Side-chain changes in a minibinder against a resolvase-type recombinase

The target was a Bacteroidales protein containing a resolvase/invertase-type recombinase catalytic domain, and the binder was a helical miniprotein of 66 residues.

Target sequence: MAKLGYVWLAPQFDTLNEDKKWMADYGCFRIAEEQAIHEKLRPEWKHIIDNMCRGDELVVSKFSNALRGPRELAIFFEICRIKGVRIISIHDRIDSLNVLFPETRTSDILNMLGALSAEVAAVRRSASHLNKLKHKPLVQSARSISRLERNKTIINMYKSGCSLSKIIAASGLRSKTSIFTILNNVGVNLDRGRTRGPIKKRTSENDNA

Starting binder: SDELEERILIRLARRIYLAWYRRRGSLSPAEVRKTRRRLRTILKIGQIFGLQRLIRATETYLRLVH

Co-folded model of the target and the binder:
Amino acid sequence: MAKLGYVWLAPQFDTLNEDKKWMADYGCFRIAEEQAIHEKLRPEWKHIIDNMCRGDELVVSKFSNALRGPRELAIFFEICRIKGVRIISIHDRIDSLNVLFPETRTSDILNMLGALSAEVAAVRRSASHLNKLKHKPLVQSARSISRLERNKTIINMYKSGCSLSKIIAASGLRSKTSIFTILNNVGVNLDRGRTRGPIKKRTSENDNA
Amino acid sequence: SDELEERILIRLARRIYLAWYRRRGSLSPAEVRKTRRRLRTILKIGQIFGLQRLIRATETYLRLVH
Repeated sequence: MAKLGYVWLAPQFDTLNEDKKWMADYGCFRIAEEQAIHEKLRPEWKHIIDNMCRGDELVVSKFSNALRGPRELAIFFEICRIKGVRIISIHDRIDSLNVLFPETRTSDILNMLGALSAEVAAVRRSASHLNKLKHKPLVQSARSISRLERNKTIINMYKSGCSLSKIIAASGLRSKTSIFTILNNVGVNLDRGRTRGPIKKRTSENDNA
Repeated sequence: SDELEERILIRLARRIYLAWYRRRGSLSPAEVRKTRRRLRTILKIGQIFGLQRLIRATETYLRLVH
């Protein structure tokens, strides 16, 4: 279980030396430094996301240093929730365990970003003349704390347009079938041309690759 | 870009404000605190990414909800 820091060395961020000291004092065994020129590619950030494990802690200077907007923040929070990774943002004063920075509950932010993701999906569906999403209230879908929180993450990632492969990787599930079962149980429209009949019919998983 | 996301978040903040406004005087203190907490959460998202129109709109609603 590792404590990791991340900083993107862009000149518009003027607190990074102090933030690296904060991360070291906190106990980060490694601080990944992203070169200023890698604003879009972010190889260090992607390496962290790909390799972080349950029980890890990830510390950032501020979310705008690591992430490029509210949609990416939503996806990041969902990945960390599924993987069991603690998130700390020094200057945003957010701690996903609400220990260091209890004034902002991460669950409140996650719920609001889930509502944003649903609205973005609805806008895209209307523009493409697809059926509007019909589903239960998102707040109610989080009632079973352990399993429903994982399932909520899967549903939100799917509604945000994430690929099933990305959802599998983030969720720790081993198969698309488990994801389809979760989506089907909450009545999410599977808008890849397979809206009738059981999701587990023999051809549907291969078409969703 | 963030323009779509900002516009949607402003609409969500307005929806929360209007739900309070329609029921003001009949809400419990706990319901008012929940409304304010939801608005502060939207404000925080705006602050994280410097979404100035969202910040201004949400601060205005927070001054009105009590």

All structures and binding outcomes here were computed predictions, and none was measured in an experiment.

The starting design lay against a mostly helical patch of the target. On binder helix 1, E5, I8 and L9 gathered around target L116, with I8 also reaching target E119 and V120. Binder L12 rested on target A115, and binder R15 formed a salt bridge with target E119.

On binder helix 2, T41, I42 and I45 covered target M112. Binder R37 paired with target D108 but also sat near the like charge of target R105. Further along, binder K44 hydrogen-bonded to the backbone of target D92, binder I48 met target F63 and D92, and binder F49 lay across target S64, G69, P70 and L73. Each step was made from, and compared with, the best design so far, called the reference.

1. R15K+I45F was predicted to weaken affinity for the target greatly. In the reference, binder R15 paired with target E119, and binder I45 sat against target M112 and L113. The variant could not be placed reliably, so its contacts were unknown. Lysine kept the positive charge, which made crowding by the larger phenylalanine the more natural suspect, but the two changes were not separated. Neither was kept.

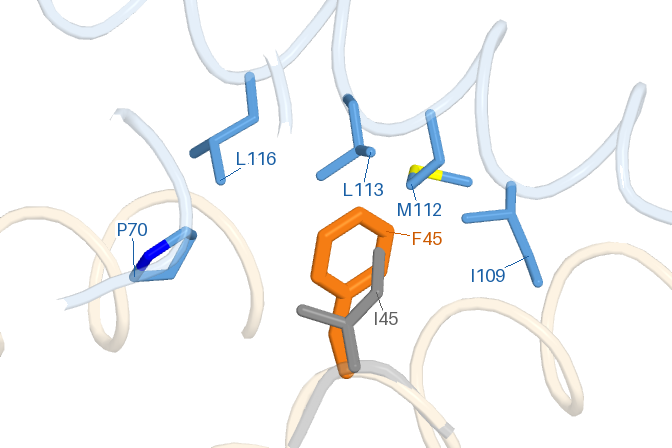
Binder change I45F beside target M112, L113 and L116, with the old side chain gray, the new one orange and target residues blue. These views use one predicted model apiece and draw its polar contacts as dashes; only those that persist from model to model count as bonds in the text.

2. Put simply, E5N+L9Y made the modelled binder stick much less tightly, and the reference stayed. Both original side chains had touched target L116. Binder N5 only grazed target P70, while Y9 lay against target P70 and L116. Binder I8 lost target L116 as binder L12 picked it up, suggesting that the bulky ring, the shorter residue at position 5, or both had disturbed the seating of helix 1.

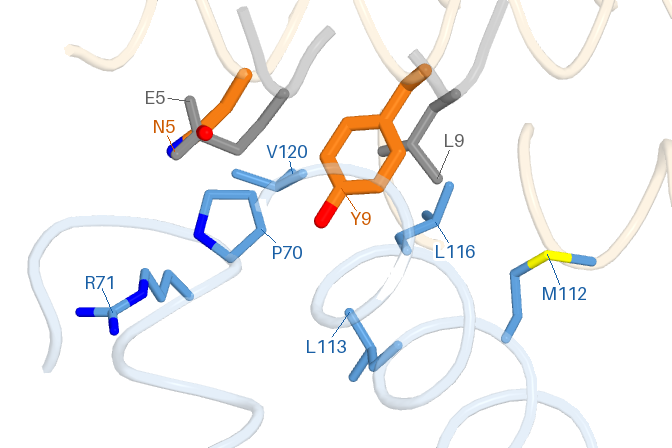
Binder changes L9Y and E5N near target P70, R71, L116 and V120.

3. With L9F+K44N, the design ranked far below the reference in predicted binding and was dropped. Binder L9 had rested on target L116, and K44 had reached target T104 and the backbone of D92. No dependable arrangement emerged afterwards. A ring at position 9 may again have been too large, though asparagine may also have been too short to replace the lysine's hydrogen bond.

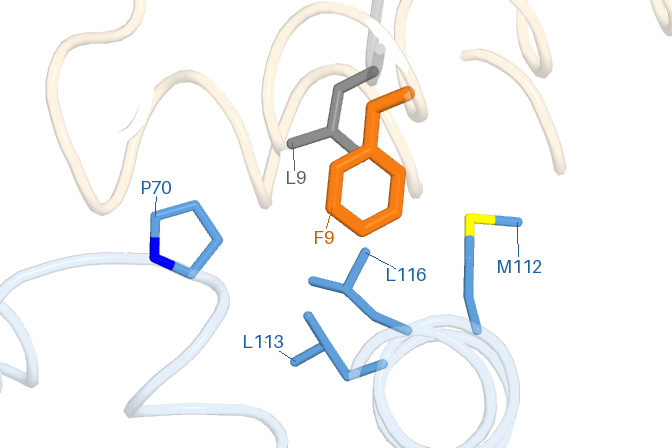
Binder change L9F with target P70, M112, L113 and L116.

4. R11Y+K44F weakened predicted affinity and was not carried forward. Binder R11 had only brushed target E119, whereas Y11 lay on target V123. Binder F44 found the hydrophobic target residues I94 and I109 but gave up the hydrogen bond to target D92. The whole binder shifted, taking its E5 and I8 off target L116. The new hydrophobic contacts apparently did not repay those losses.

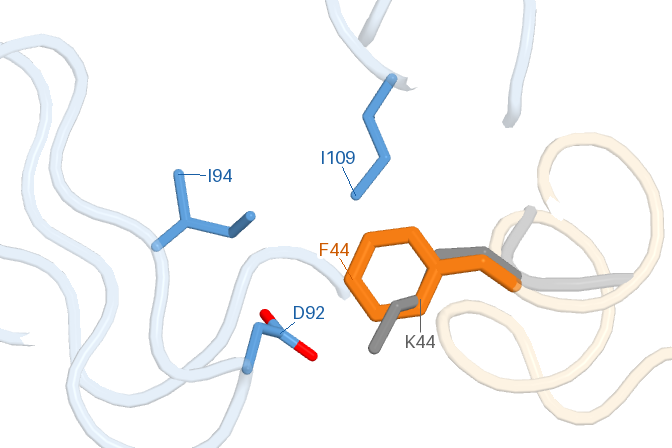
Binder change K44F near target D92, I94 and I109, with the old binder laid onto the new pose.

5. I48G alone made the binder stick far less tightly in the prediction, so isoleucine stayed. Its side chain had covered target F63 and D92, while glycine offered a backbone hydrogen bond to target S64 instead. Along the same helix, binder T41 lost target D108 and binder I45 lost target L113. Removing the side chain probably left a gap, and glycine's flexibility may have loosened the helix too.

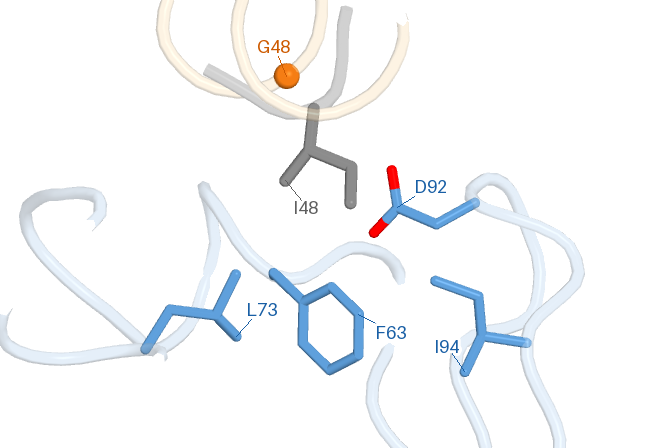
Binder change I48G with target F63, L73, D92 and I94.

6. With R38Q+T41A, the design ranked above the reference as a predicted binder and replaced it. Binder R38 had hardly reached target M112, but Q38 settled against it. Binder A41 kept the threonine's contacts with target D108 and I109, though not M112, and binder E5 and L9 gained target P70. A neutral glutamine may suit a methionine neighbour better, and alanine favors a helix more than threonine does. Either change could have supplied the gain.

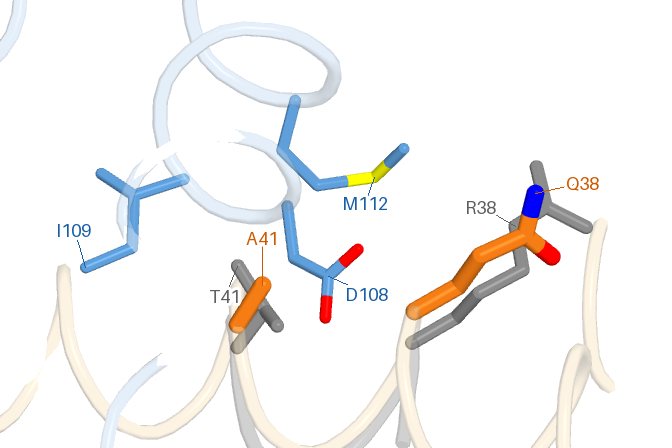
Binder changes T41A and R38Q beside target D108, I109 and M112.

7. A41M+F49V sharply lowered computed affinity and was discarded. Binder M41 kept target D108 and reached M112, but lost I109. Binder V49 held only target G69 and P70, without the ring's reach to S64 and L73. The salt bridge from binder R37 to target D108 also disappeared. The pair plausibly added bulk where there was little room while removing it where it was useful.

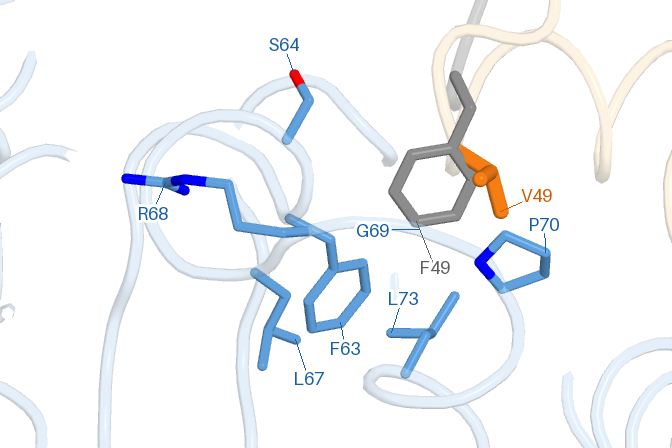
Binder change F49V among target F63, S64, G69, P70 and L73.

8. In short, I48N+F49Y was expected to make the binder hold far less tightly, and the reference stood. The original pair had covered the target surface around F63, P70 and L73, and the variant had no trustworthy placement. Both changes brought polar groups to a largely hydrophobic patch, where burying an amide or hydroxyl without a partner would probably be costly.

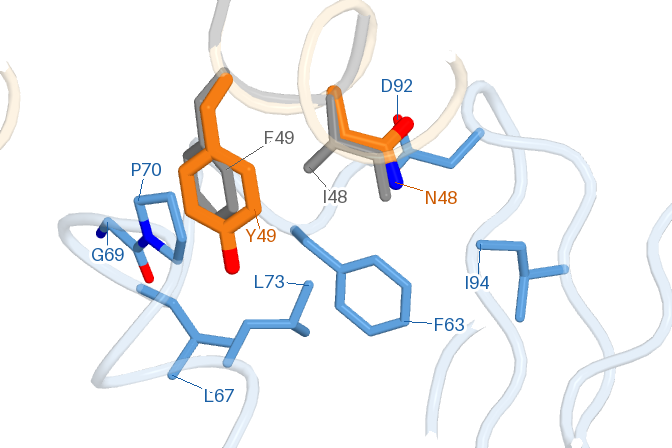
Binder changes F49Y and I48N near target F63, P70, L73 and D92, with the variant laid onto the earlier design's pose.

9. With L4E, predicted binding rose above the reference, and the change was carried forward. Binder L4 had leaned on target V123, which E4 scarcely touched. Binder E5 left target L116 and hydrogen-bonded to the backbone of target R71. Binder A41 gained target M112 and binder L51 gained target P70, although binder K44 lost target I94. Releasing a peripheral hydrophobic contact may have let the binder settle better elsewhere.

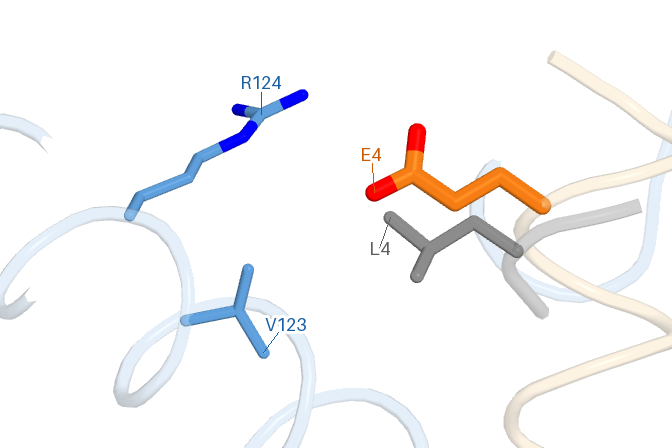
Binder change L4E beside target V123 and R124.

10. R15E+R63E left predicted affinity about as it was, so the reference was retained. Binder E15 lost the arginine's salt bridge to target E119, but binder R11 took up that partner, possibly compensating. Position 63, on binder helix 3, had no lasting contact with the target before or after, which fitted its apparent tolerance of a reversed charge.

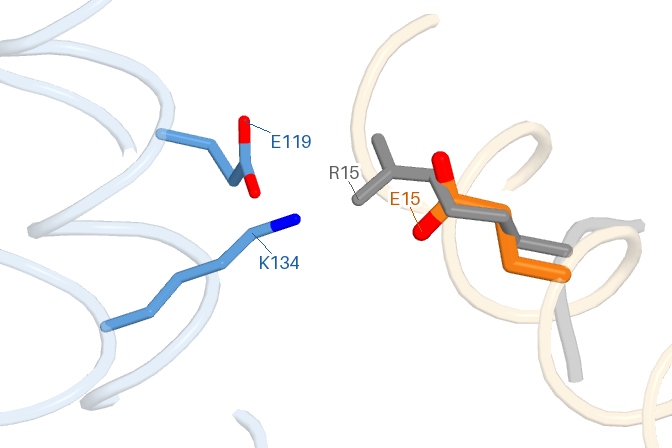
Binder change R15E with target E119 and K134.

11. Put simply, I8R+R15Y made the modelled grip much weaker, and neither change was kept. Binder I8 had spanned target L116, E119 and V120, whereas R8 touched only L116. Binder Y15 found nothing to replace the salt bridge, and binder A41 and I45 both came off target M112. Since losing that bridge had been tolerated in the previous step, a long charged residue at hydrophobic position 8 seemed the likelier cause.

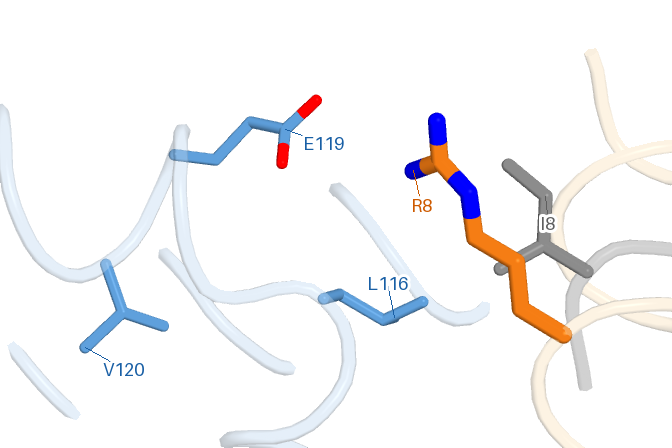
Binder change I8R against target L116, E119 and V120.

12. With D2V+R33E+R40E, the design ranked higher in predicted binding and became the reference. Binder V2, like the aspartate before it, only skimmed target R68 and G69. Binder R33 and R40 had lacked steady partners, but E33 and E40 each formed a salt bridge with target R105. Turning a positive stretch of helix negative beside a target arginine was the most visible explanation, although no change was tested alone.

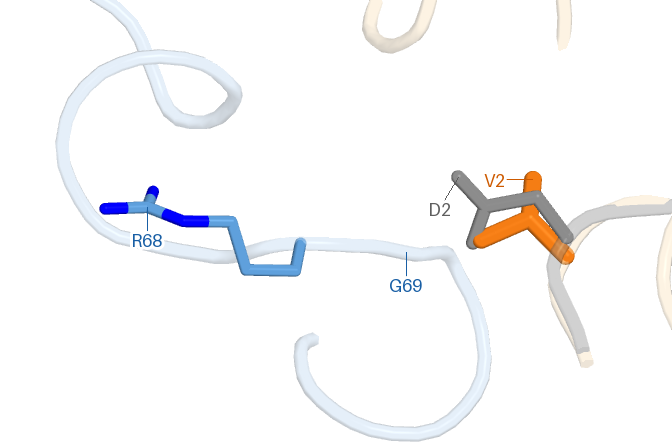
Binder change D2V near target R68 and G69.

13. F49T weakened computed affinity, and phenylalanine was retained. In this reference, binder F49 touched target F63, S64, L67, R68, G69, P70 and L73. Threonine reached only G69 and P70, just as valine had in step 7. This single change supported the idea that a small branched side chain could not fill the space along the target loop and its flanking helices.

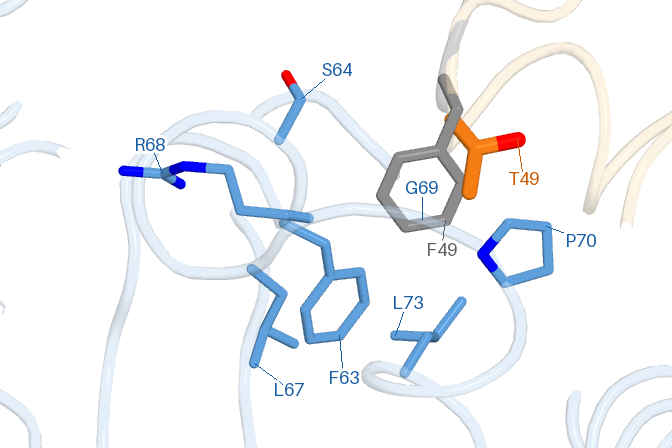
Binder change F49T among target F63, S64, L67, G69, P70 and L73.

14. R15T left the binder predicted to stick about as before, and the reference did not change. The salt bridge to target E119 vanished, and binder T15 made no stable contact in its place. No substitute bridge appeared this time, so the pairing probably contributed little, as is common for salt bridges exposed to water.

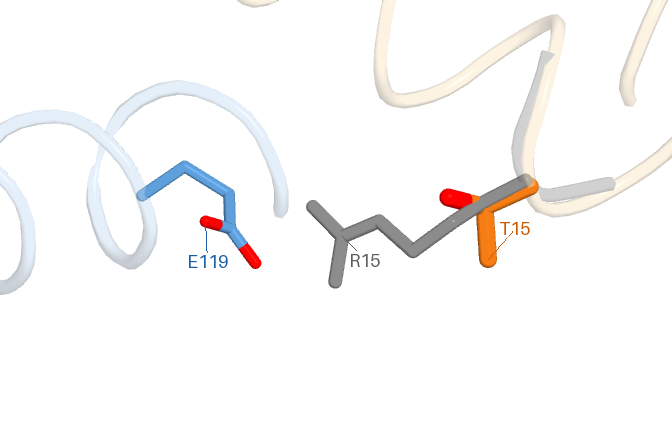
Binder change R15T beside target E119.

15. With E5L+A41F, the design fell far below the reference in predicted binding and was set aside. Binder E5 had hydrogen-bonded to the backbone of target R71, and A41 had fitted against target D108, I109 and M112. The variant's placement was too uncertain to read. A leucine side chain could not make that bond, and phenylalanine may have overfilled the alanine's space, so either could have been responsible.

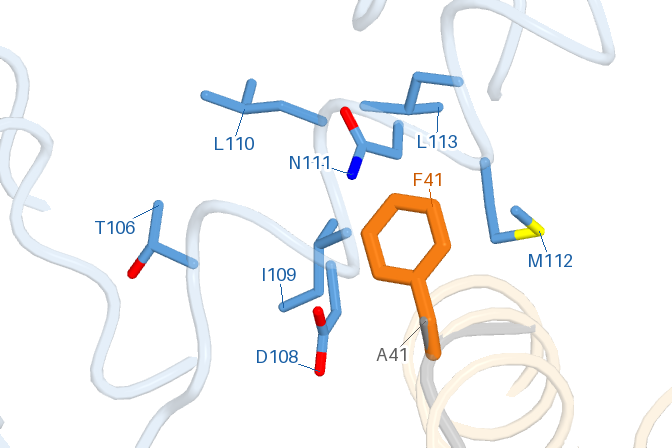
Binder change A41F near target D108, I109 and M112, with the variant laid onto the earlier design's pose.

16. V2Q+R15Y+F49Q greatly reduced expected affinity and was not adopted. No reliable complex was obtained. Binder V2 had made only glancing contact with target R68 and G69, and the bridge from binder R15 to target E119 had seemed dispensable. Suspicion therefore fell mainly on replacing the binder's F49 ring with a flexible, polar glutamine, though this step did not isolate it.

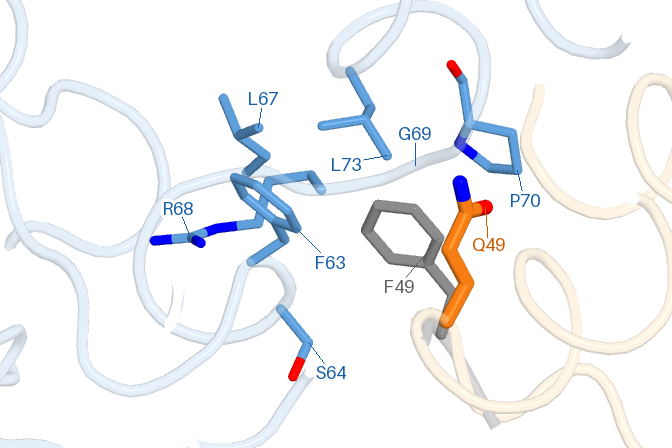
Binder change F49Q among target F63, L67, P70 and L73, with the variant laid onto the earlier design's pose.

The best design overall came from step 12. It carried D2V+L4E+R33E+R38Q+R40E+T41A, had a confidently modelled interface, and ranked far above the start in predicted binding.

Final binder: SVEEEERILIRLARRIYLAWYRRRGSLSPAEVEKTRRQLEAILKIGQIFGLQRLIRATETYLRLVH

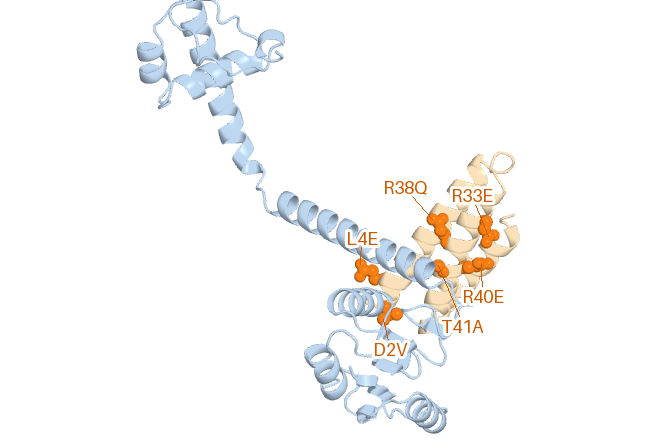
The whole final complex, with the target pale blue, the binder pale orange and side chains that differ from the start as orange spheres.

For this target, the predictions favored a closely fitted hydrophobic center. That meant aliphatic binder residues I8 and L9 on target L116, binder I42 and I45 on target M112, and binder I48 on target F63. It also meant a phenylalanine at binder position 49, reaching across the target from F63 to L73. Small A41 and neutral Q38 on the binder did well together beside target M112.

Around that center, they favored matched polar groups: binder E33 and E40 facing target R105, binder R37 facing target D108, and binder E5 and K44 reaching the target backbone at R71 and D92 respectively. Glutamate was preferred to leucine at binder position 4, while position 15 could give up its salt bridge.

The clearest things to avoid were glycine at binder position 48 and a small residue at 49. Variants with rings at 9, 44 or 45, bulk at 41, arginine at 8, or added polarity at 48 and 49 also fared poorly in the predictions, although that evidence came mostly from combined changes.